Shaping a minibinder against a Pasteurellaceae transcriptional regulator

A cysteine lies on the face of a helix in the target, a transcriptional regulator from Pasteurellaceae, with tyrosines and lysines nearby. A 69-residue minibinder lays its first and third helices across this site. Every structure and every change in binding here comes from a computer prediction, and none is measured.

Target sequence: MALNHAKGREEPPLPSNPKFRNLRFQTSPQELIAQVLKQEPSKWLSVKEITYQAMKLDGQEIEEVIPYKQSQTIACTLNYLKYKSLVEKCLIDNSQHWRLRTLEQG

Starting binder: MKAKPNTDRRFYDLLEEFVEQFLKTKKAYTKEELRRLAKERGFPPEQAEEVVGSLIEILEWLKENFDED

Predicted structure:
Amino acid sequence: MALNHAKGREEPPLPSNPKFRNLRFQTSPQELIAQVLKQEPSKWLSVKEITYQAMKLDGQEIEEVIPYKQSQTIACTLNYLKYKSLVEKCLIDNSQHWRLRTLEQG
Amino acid sequence: MKAKPNTDRRFYDLLEEFVEQFLKTKKAYTKEELRRLAKERGFPPEQAEEVVGSLIEILEWLKENFDED
């Protein structure tokens, strides 16, 4: 059977881990977070704000309440990026806020 | 209004330490250890099982997505 024969549409590359798409996001959360934070690099964004924007970029519908699973994935990915020294965190009004790390450090 | 414990600031603080510890040590956690972590962070027993479930899902996700140090 030649399913490749029906392949004529261009699709964006999927992440290397398909479980990632099935559970939380279709695109890599690292790439989505990078896009969100690059929009206003000097601003501090809360986890909720980043999750909202990442879901919009990922093409997901958002109801009034951001789903817990997406928030968890974003928060986890942010902490990974912080471990890699790519983002930084501060507490504003008792809430974690994040932005891209400044480039003054090598 | 009933907030779920996994959106609590306590949960996000716990998550920060949990992710760092996993990335540094690749420690395998048992359910009992996860319950102890939740208790240490002030989650009462009725909320602790939901917190543990979330941490298990996060651990599986970390293994699939961030296991390259």

Each step makes substitutions in the baseline, the best binder so far, and is judged against it.

Q: In the binder's third helix, Ile58 rests on target Cys76, and Trp61 covers target Pro29, Thr73, Cys76 and Thr77. What does I58Q+W61G do to complex formation?

A: Complex formation is predicted to be favoured, and this becomes the baseline. The binder shifts, with Gly61 only grazing target Leu23. Gln58 packs against target Gln72, Thr73 and Cys76 and hydrogen-bonds to Thr73. Its amide may suit this partly polar patch, though either substitution could be responsible.

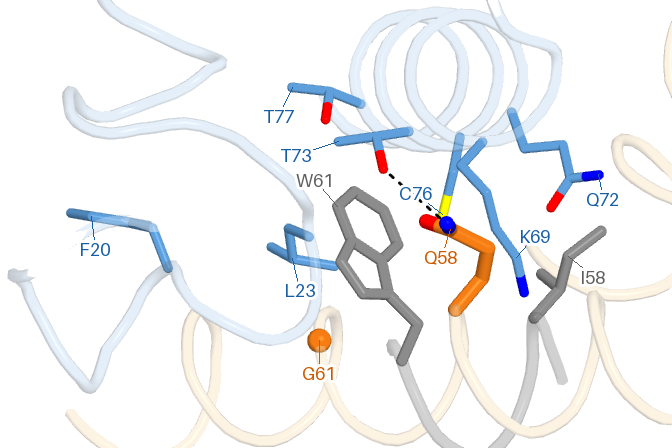
I58Q+W61G near target Gln72, Thr73 and Cys76, with old side chains gray, new ones orange and target residues blue. In every panel, a dashed line is a polar contact in that particular model; the text follows the consensus of the predictions, so the two can differ.

Q: Late in the third helix, binder Phe66 leans on target Tyr80, and binder Glu68 pairs with target Lys19. Give me a call on F66I+E68W: keep, cut, or indifferent?

A: Keep; predicted binding improves, and the baseline takes both. Ile66 still meets target Tyr80, while Trp68 gives up the salt bridge and finds no steady partner. These contacts leave the gain unexplained.

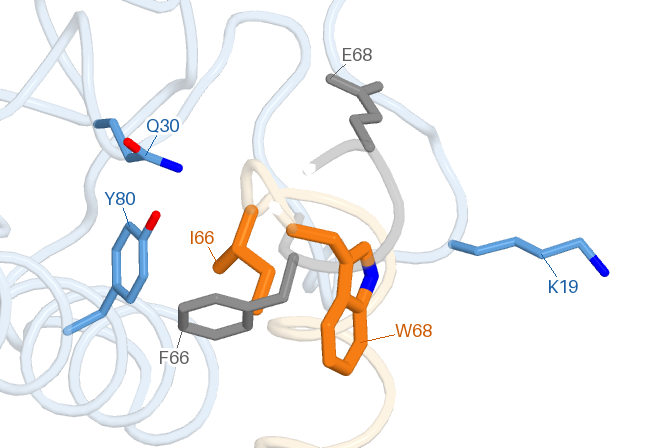
F66I+E68W with target Lys19, Gln30 and Tyr80.

Q: In the first helix, binder Tyr12 packs against target Val47 and Ala75, and binder Leu23 against target Tyr80 and Tyr83. Does Y12V+L23F raise, lower, or preserve binding?

A: It lowers predicted binding sharply, leaving no reliable placement. Valine may be too short to replace the ring, or phenylalanine too bulky beside the tyrosines.

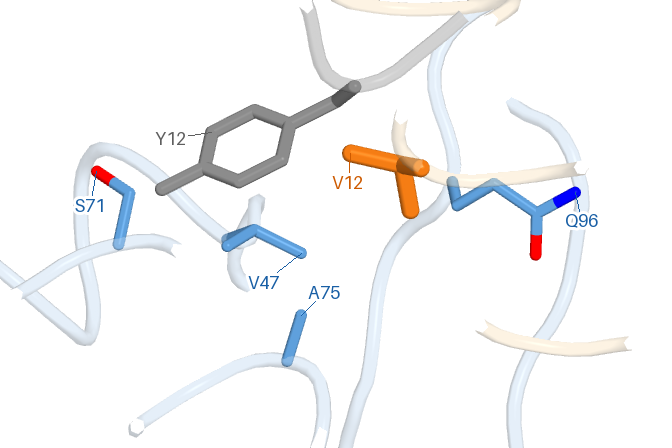
Y12V with target Val47, Ser71 and Ala75.

Q: Binder Glu20, in the first helix, forms a salt bridge with target Lys82, and binder Leu62, in the third, touches target Cys76 and Tyr80. How would E20V+L62Y fare?

A: Likely far worse than the baseline, with no trustworthy model of the complex. Lost charge pairing, crowding by the larger tyrosine, or both could be the cause.

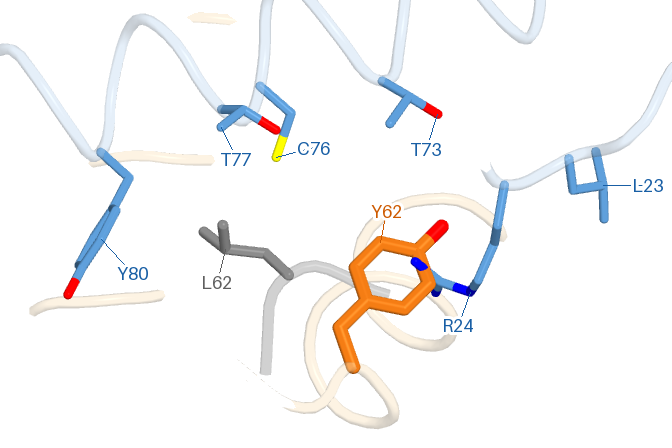
L62Y, overlaid on the earlier pose, with target Thr73, Cys76 and Tyr80.

Q: Binder Lys24, in the first helix, brushes target Tyr83, and binder Ser54, in the third, brushes target Gln72. What does K24R+S54D do to complex formation?

A: It is predicted to favour the complex, and both enter the baseline. Binder Arg24 stays marginal, but Asp54 forms a salt bridge with target Lys69 and packs and hydrogen-bonds with target Gln72. That suggests a useful charge match, although Asp54 is not tested alone.

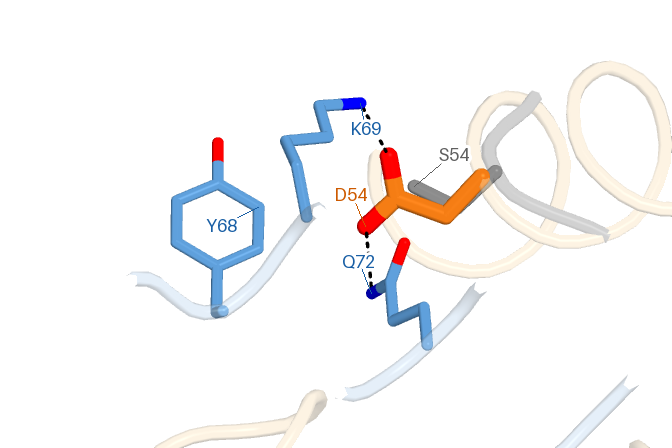
S54D with target Tyr68, Lys69 and Gln72.

Q: Binder Glu32, in the second helix, has no steady target contact, while binder Gln58 bonds to the side chain and backbone of target Thr73. Keep or cut E32A+Q58D?

A: Cut; predicted binding worsens greatly. Ala32 also stays clear of the target. In a shifted pose, Asp58 holds target Thr73 but leaves Gln72 and Cys76, and binder Asp54 loses Gln72 too. A shorter, charged side chain may fit poorly here.

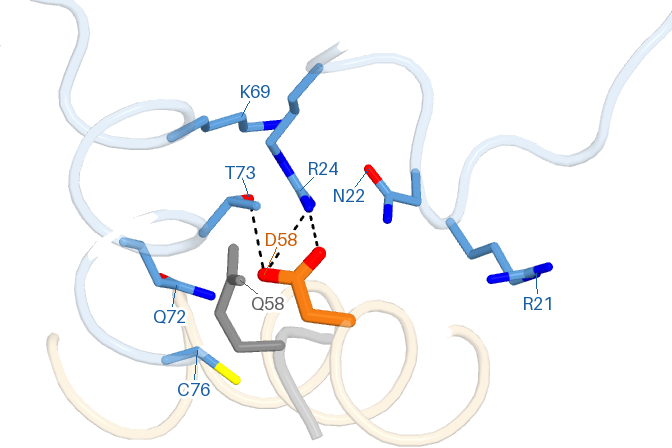
Q58D with target Gln72, Thr73 and Cys76.

Q: Binder Leu15, in the first helix, covers target Ala75 and Cys76, and binder Ile66 meets target Tyr80. Does L15V+I66A raise, lower, or preserve binding?

A: It lowers it greatly in the prediction. Val15 keeps the same partners, Ala66 only skims target Gln30 and Tyr80, and the binder moves, pulling its Leu62 off target Cys76. Smaller side chains plausibly loosen the hydrophobic packing.

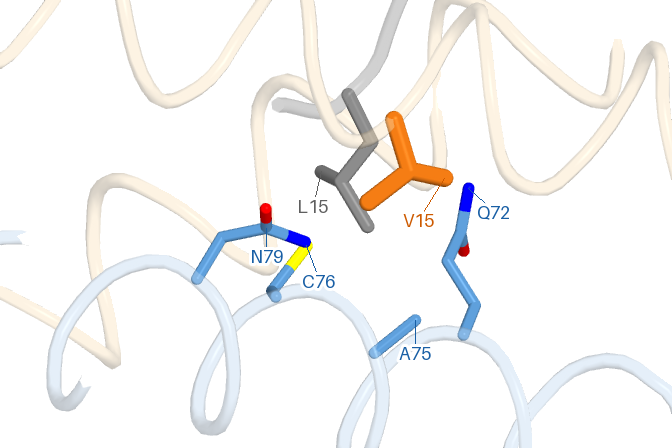
L15V with target Ala75 and Cys76.

Q: Early in the first helix, binder Arg9 hydrogen-bonds to target Asn94, and binder Phe11 lies against target Gln72. How would R9P+F11P fare?

A: Likely far worse than the baseline, with no dependable docking. Proline lacks the backbone NH that helices use, so this pair may distort the helix as well as remove its contacts.

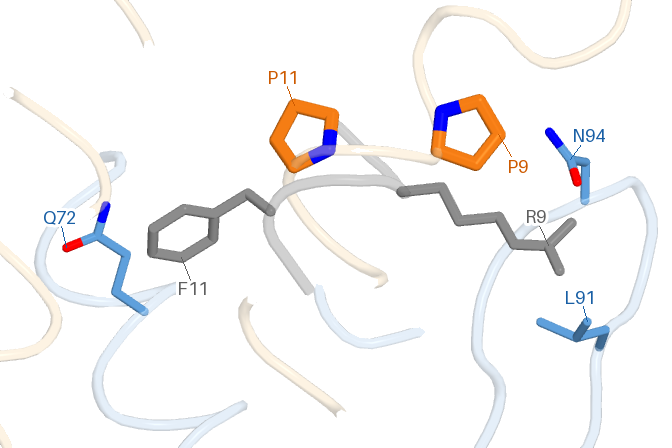
R9P+F11P, overlaid on the earlier pose, with target Gln72, Leu91 and Asn94.

Q: Midway along the first helix, binder Glu16 touches target Asn79 and forms salt bridges with target Lys82 and Lys89. What does E16L do to complex formation?

A: Complex formation is predicted to be strongly disfavoured, and the binder's position becomes uncertain. This lone substitution points to a need for negative charge, which leucine cannot offer the lysines.

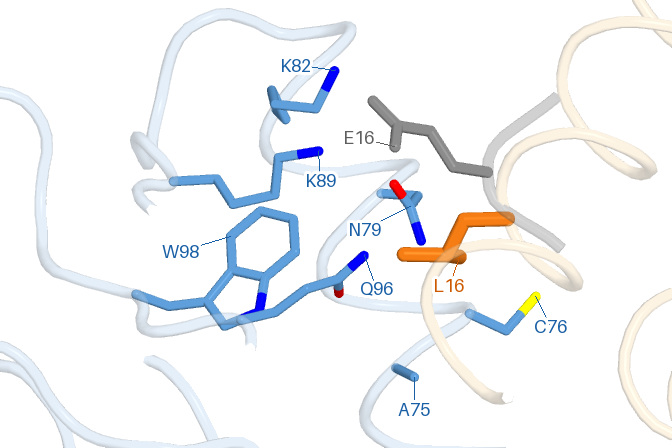
E16L, overlaid on the earlier pose, with target Asn79, Lys82 and Lys89.

Q: Binder Gln58 spans target Gln72, Thr73 and Cys76, and binder Ile66 rests on target Tyr80. What is the call on Q58D+I66M?

A: Cut; modelled binding worsens greatly. Met66 still reaches target Tyr80, and Asp58 pairs with target Arg24 and hydrogen-bonds to target Gln72 and Thr73. Yet binder Asp54 again loses Gln72. Neighbouring aspartates may interfere with each other, though Met66 could contribute.

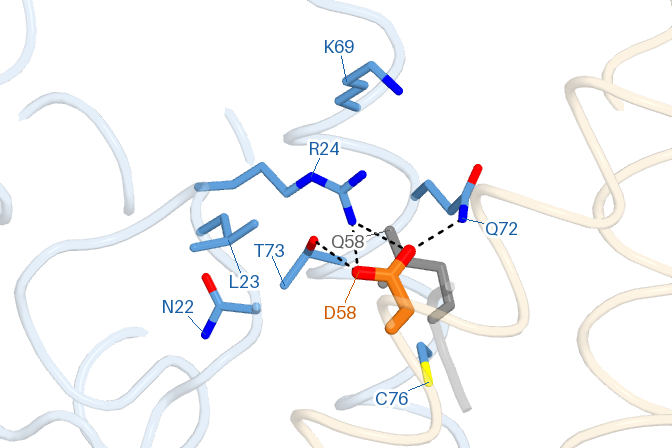
Q58D with target Arg24, Gln72 and Thr73.

Q: Binder Glu16 bridges target Lys82 and Lys89, and binder Ile66 packs against target Tyr80. Does E16M+I66V raise, lower, or preserve binding?

A: It lowers predicted binding steeply, and no convincing arrangement emerges. Methionine, like leucine, leaves the lysines unpaired, which may suffice whatever Val66 does.

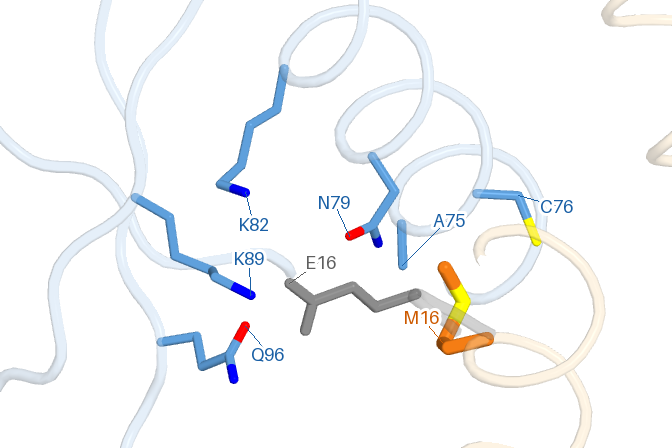
E16M with target Asn79, Lys82 and Lys89.

Q: In the first helix, binder Arg9 bonds to target Asn94, and binder Val19 sits against target Asn79. How would R9Q+V19A fare?

A: Likely far worse than the baseline. Gln9 stays against target Asn94 but hydrogen-bonds to the backbone of target Gln96 instead, and Ala19 nearly loses target Asn79. Either change may weaken the fit, despite a new salt bridge from binder Asp8 to target Lys48.

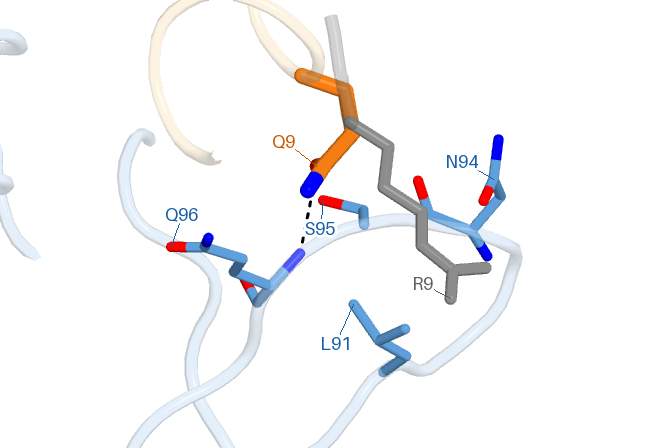
R9Q with target Leu91, Asn94 and Gln96.

Q: Binder Asn65, in the third helix, has a backbone hydrogen bond with target Gln30. What does N65M do to complex formation?

A: The complex is predicted to be favoured, and Met65 joins the baseline. It packs against target Thr77 and Tyr80, and binder Asp69 now leans on that ring too. A flexible, nonpolar side chain probably covers this surface better than asparagine.

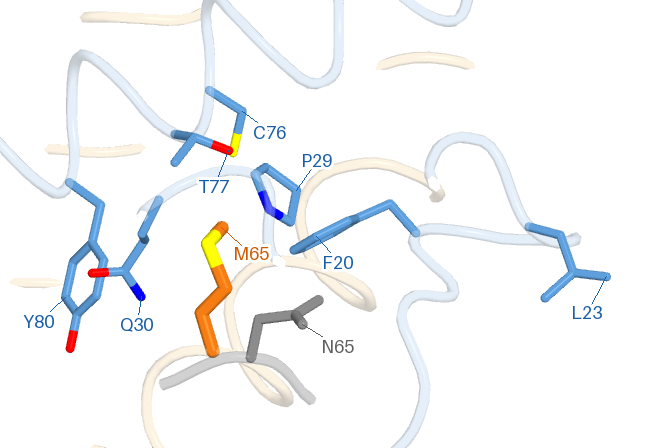
N65M with target Gln30, Thr77 and Tyr80.

Q: In the binder's terminal loops, Asn6 touches target Tyr68, while Asp69 hydrogen-bonds to target Tyr80 and pairs with target Lys84. Keep or cut N6A+D69Q?

A: Cut; predicted binding worsens. Ala6 lets go of the target, and Gln69 holds target Tyr80 but loses the salt bridge. Either loss could matter.

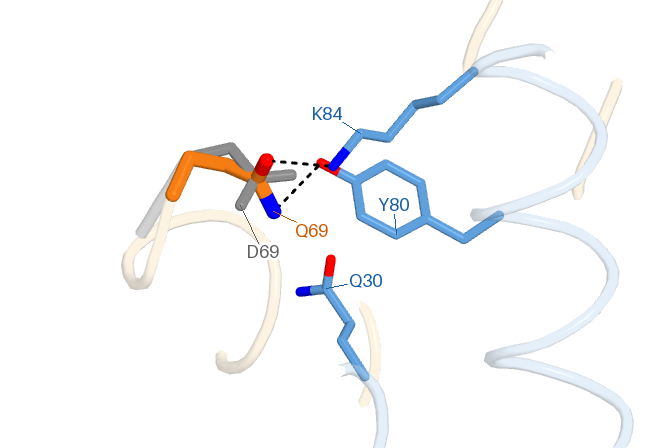
D69Q with target Tyr80 and Lys84.

Q: Binder Phe11 lies on target Gln72, and binder Glu50, in the third helix, grazes target Tyr68. Does F11N+E50R raise, lower, or preserve binding?

A: It lowers computed binding substantially. Asn11 hydrogen-bonds to target Gln72, Arg50 finds no steady partner, and the pose shifts, taking binder Asp54 from target Gln72 to Tyr68. A small amide may replace the broad ring poorly, though Arg50 may share the blame.

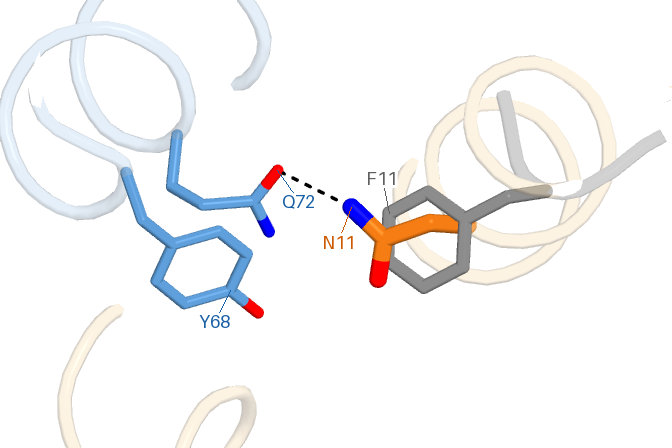
F11N with target Tyr68 and Gln72.

Q: Binder Asp13, in the first helix, hydrogen-bonds to target Gln96, and binder Asp69 engages target Tyr80 and Lys84. How would D13E+D69P fare?

A: Likely worse than the baseline. The longer Glu13 hardly reaches target Gln96, and Pro69 has no lasting contact. Both replacements of Asp69 forfeit target Lys84, hinting that the charge helps, but neither comes alone.

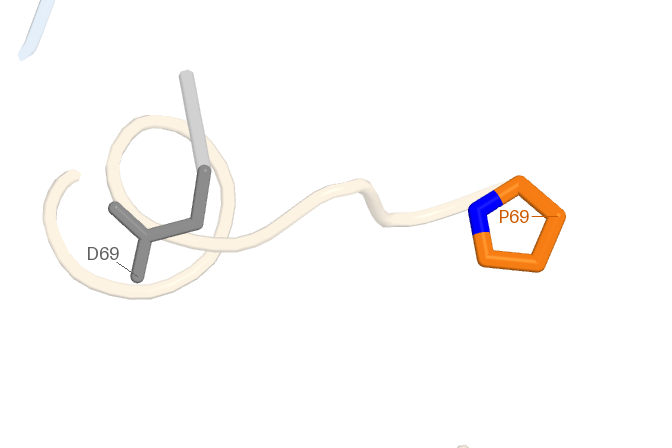
D69P, with the earlier binder overlaid on the new pose and no target residue drawn.

Q: Binder Leu23 packs against target Tyr80 and Tyr83, with a backbone hydrogen bond to the latter. What does L23P do to complex formation?

A: It is predicted to disfavour the complex strongly, and no credible binding mode remains. Proline probably disrupts the first helix and leucine's fit against the rings.

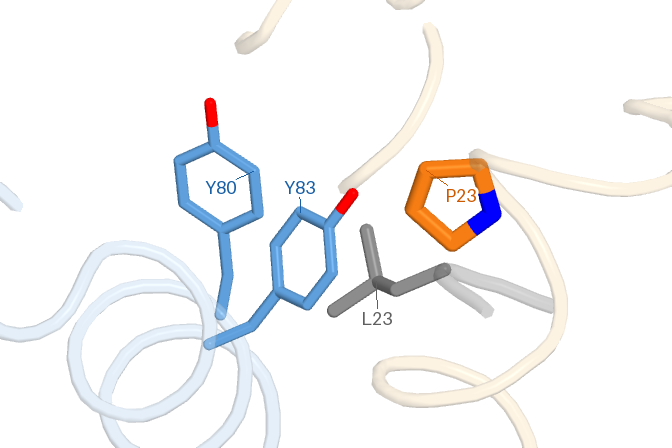
L23P with target Tyr80 and Tyr83.

The best design carries K24R+S54D+I58Q+W61G+N65M+F66I+E68W. It is predicted to bind far better than the start, with a confidently modelled interface in which binder Trp68 now rests on target Lys19.

Final binder: MKAKPNTDRRFYDLLEEFVEQFLRTKKAYTKEELRRLAKERGFPPEQAEEVVGDLIEQLEGLKEMIDWD

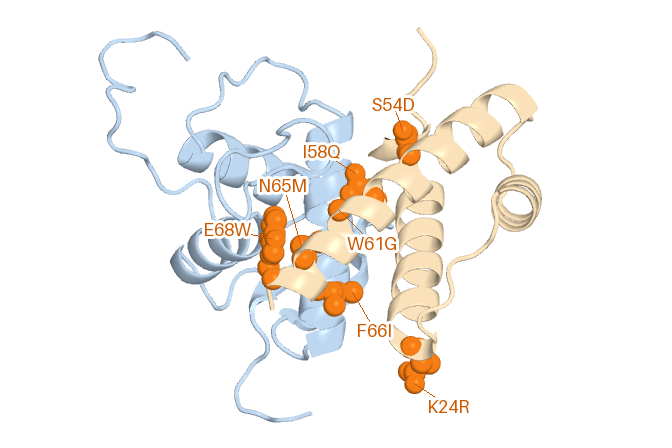
The final complex, with the target pale blue, the binder pale orange and side chains that differ from the start as orange spheres.

For this target, the predictions favour acidic binder residues facing its lysines: most clearly Glu16 at Lys82 and Lys89, and more tentatively Glu20 at Lys82, Asp54 at Lys69 and Asp69 at Lys84. At binder position 58, beside target Thr73 and Cys76, they prefer neutral glutamine to aspartate.

They also favour nonpolar cover around target Tyr80 from binder Leu23, Leu62, Met65 and Ile66, with single substitutions supporting Leu23 and Met65. Evidence from paired substitutions suggests keeping the first helix's Phe11, Tyr12, Leu15 and Val19 at full size, and its Arg9 and Asp13 for hydrogen bonding. The changes to avoid, by these predictions, are proline in that helix, a hydrophobic residue at binder position 16, and shrinking the side chains that flank target Ala75 and Tyr80.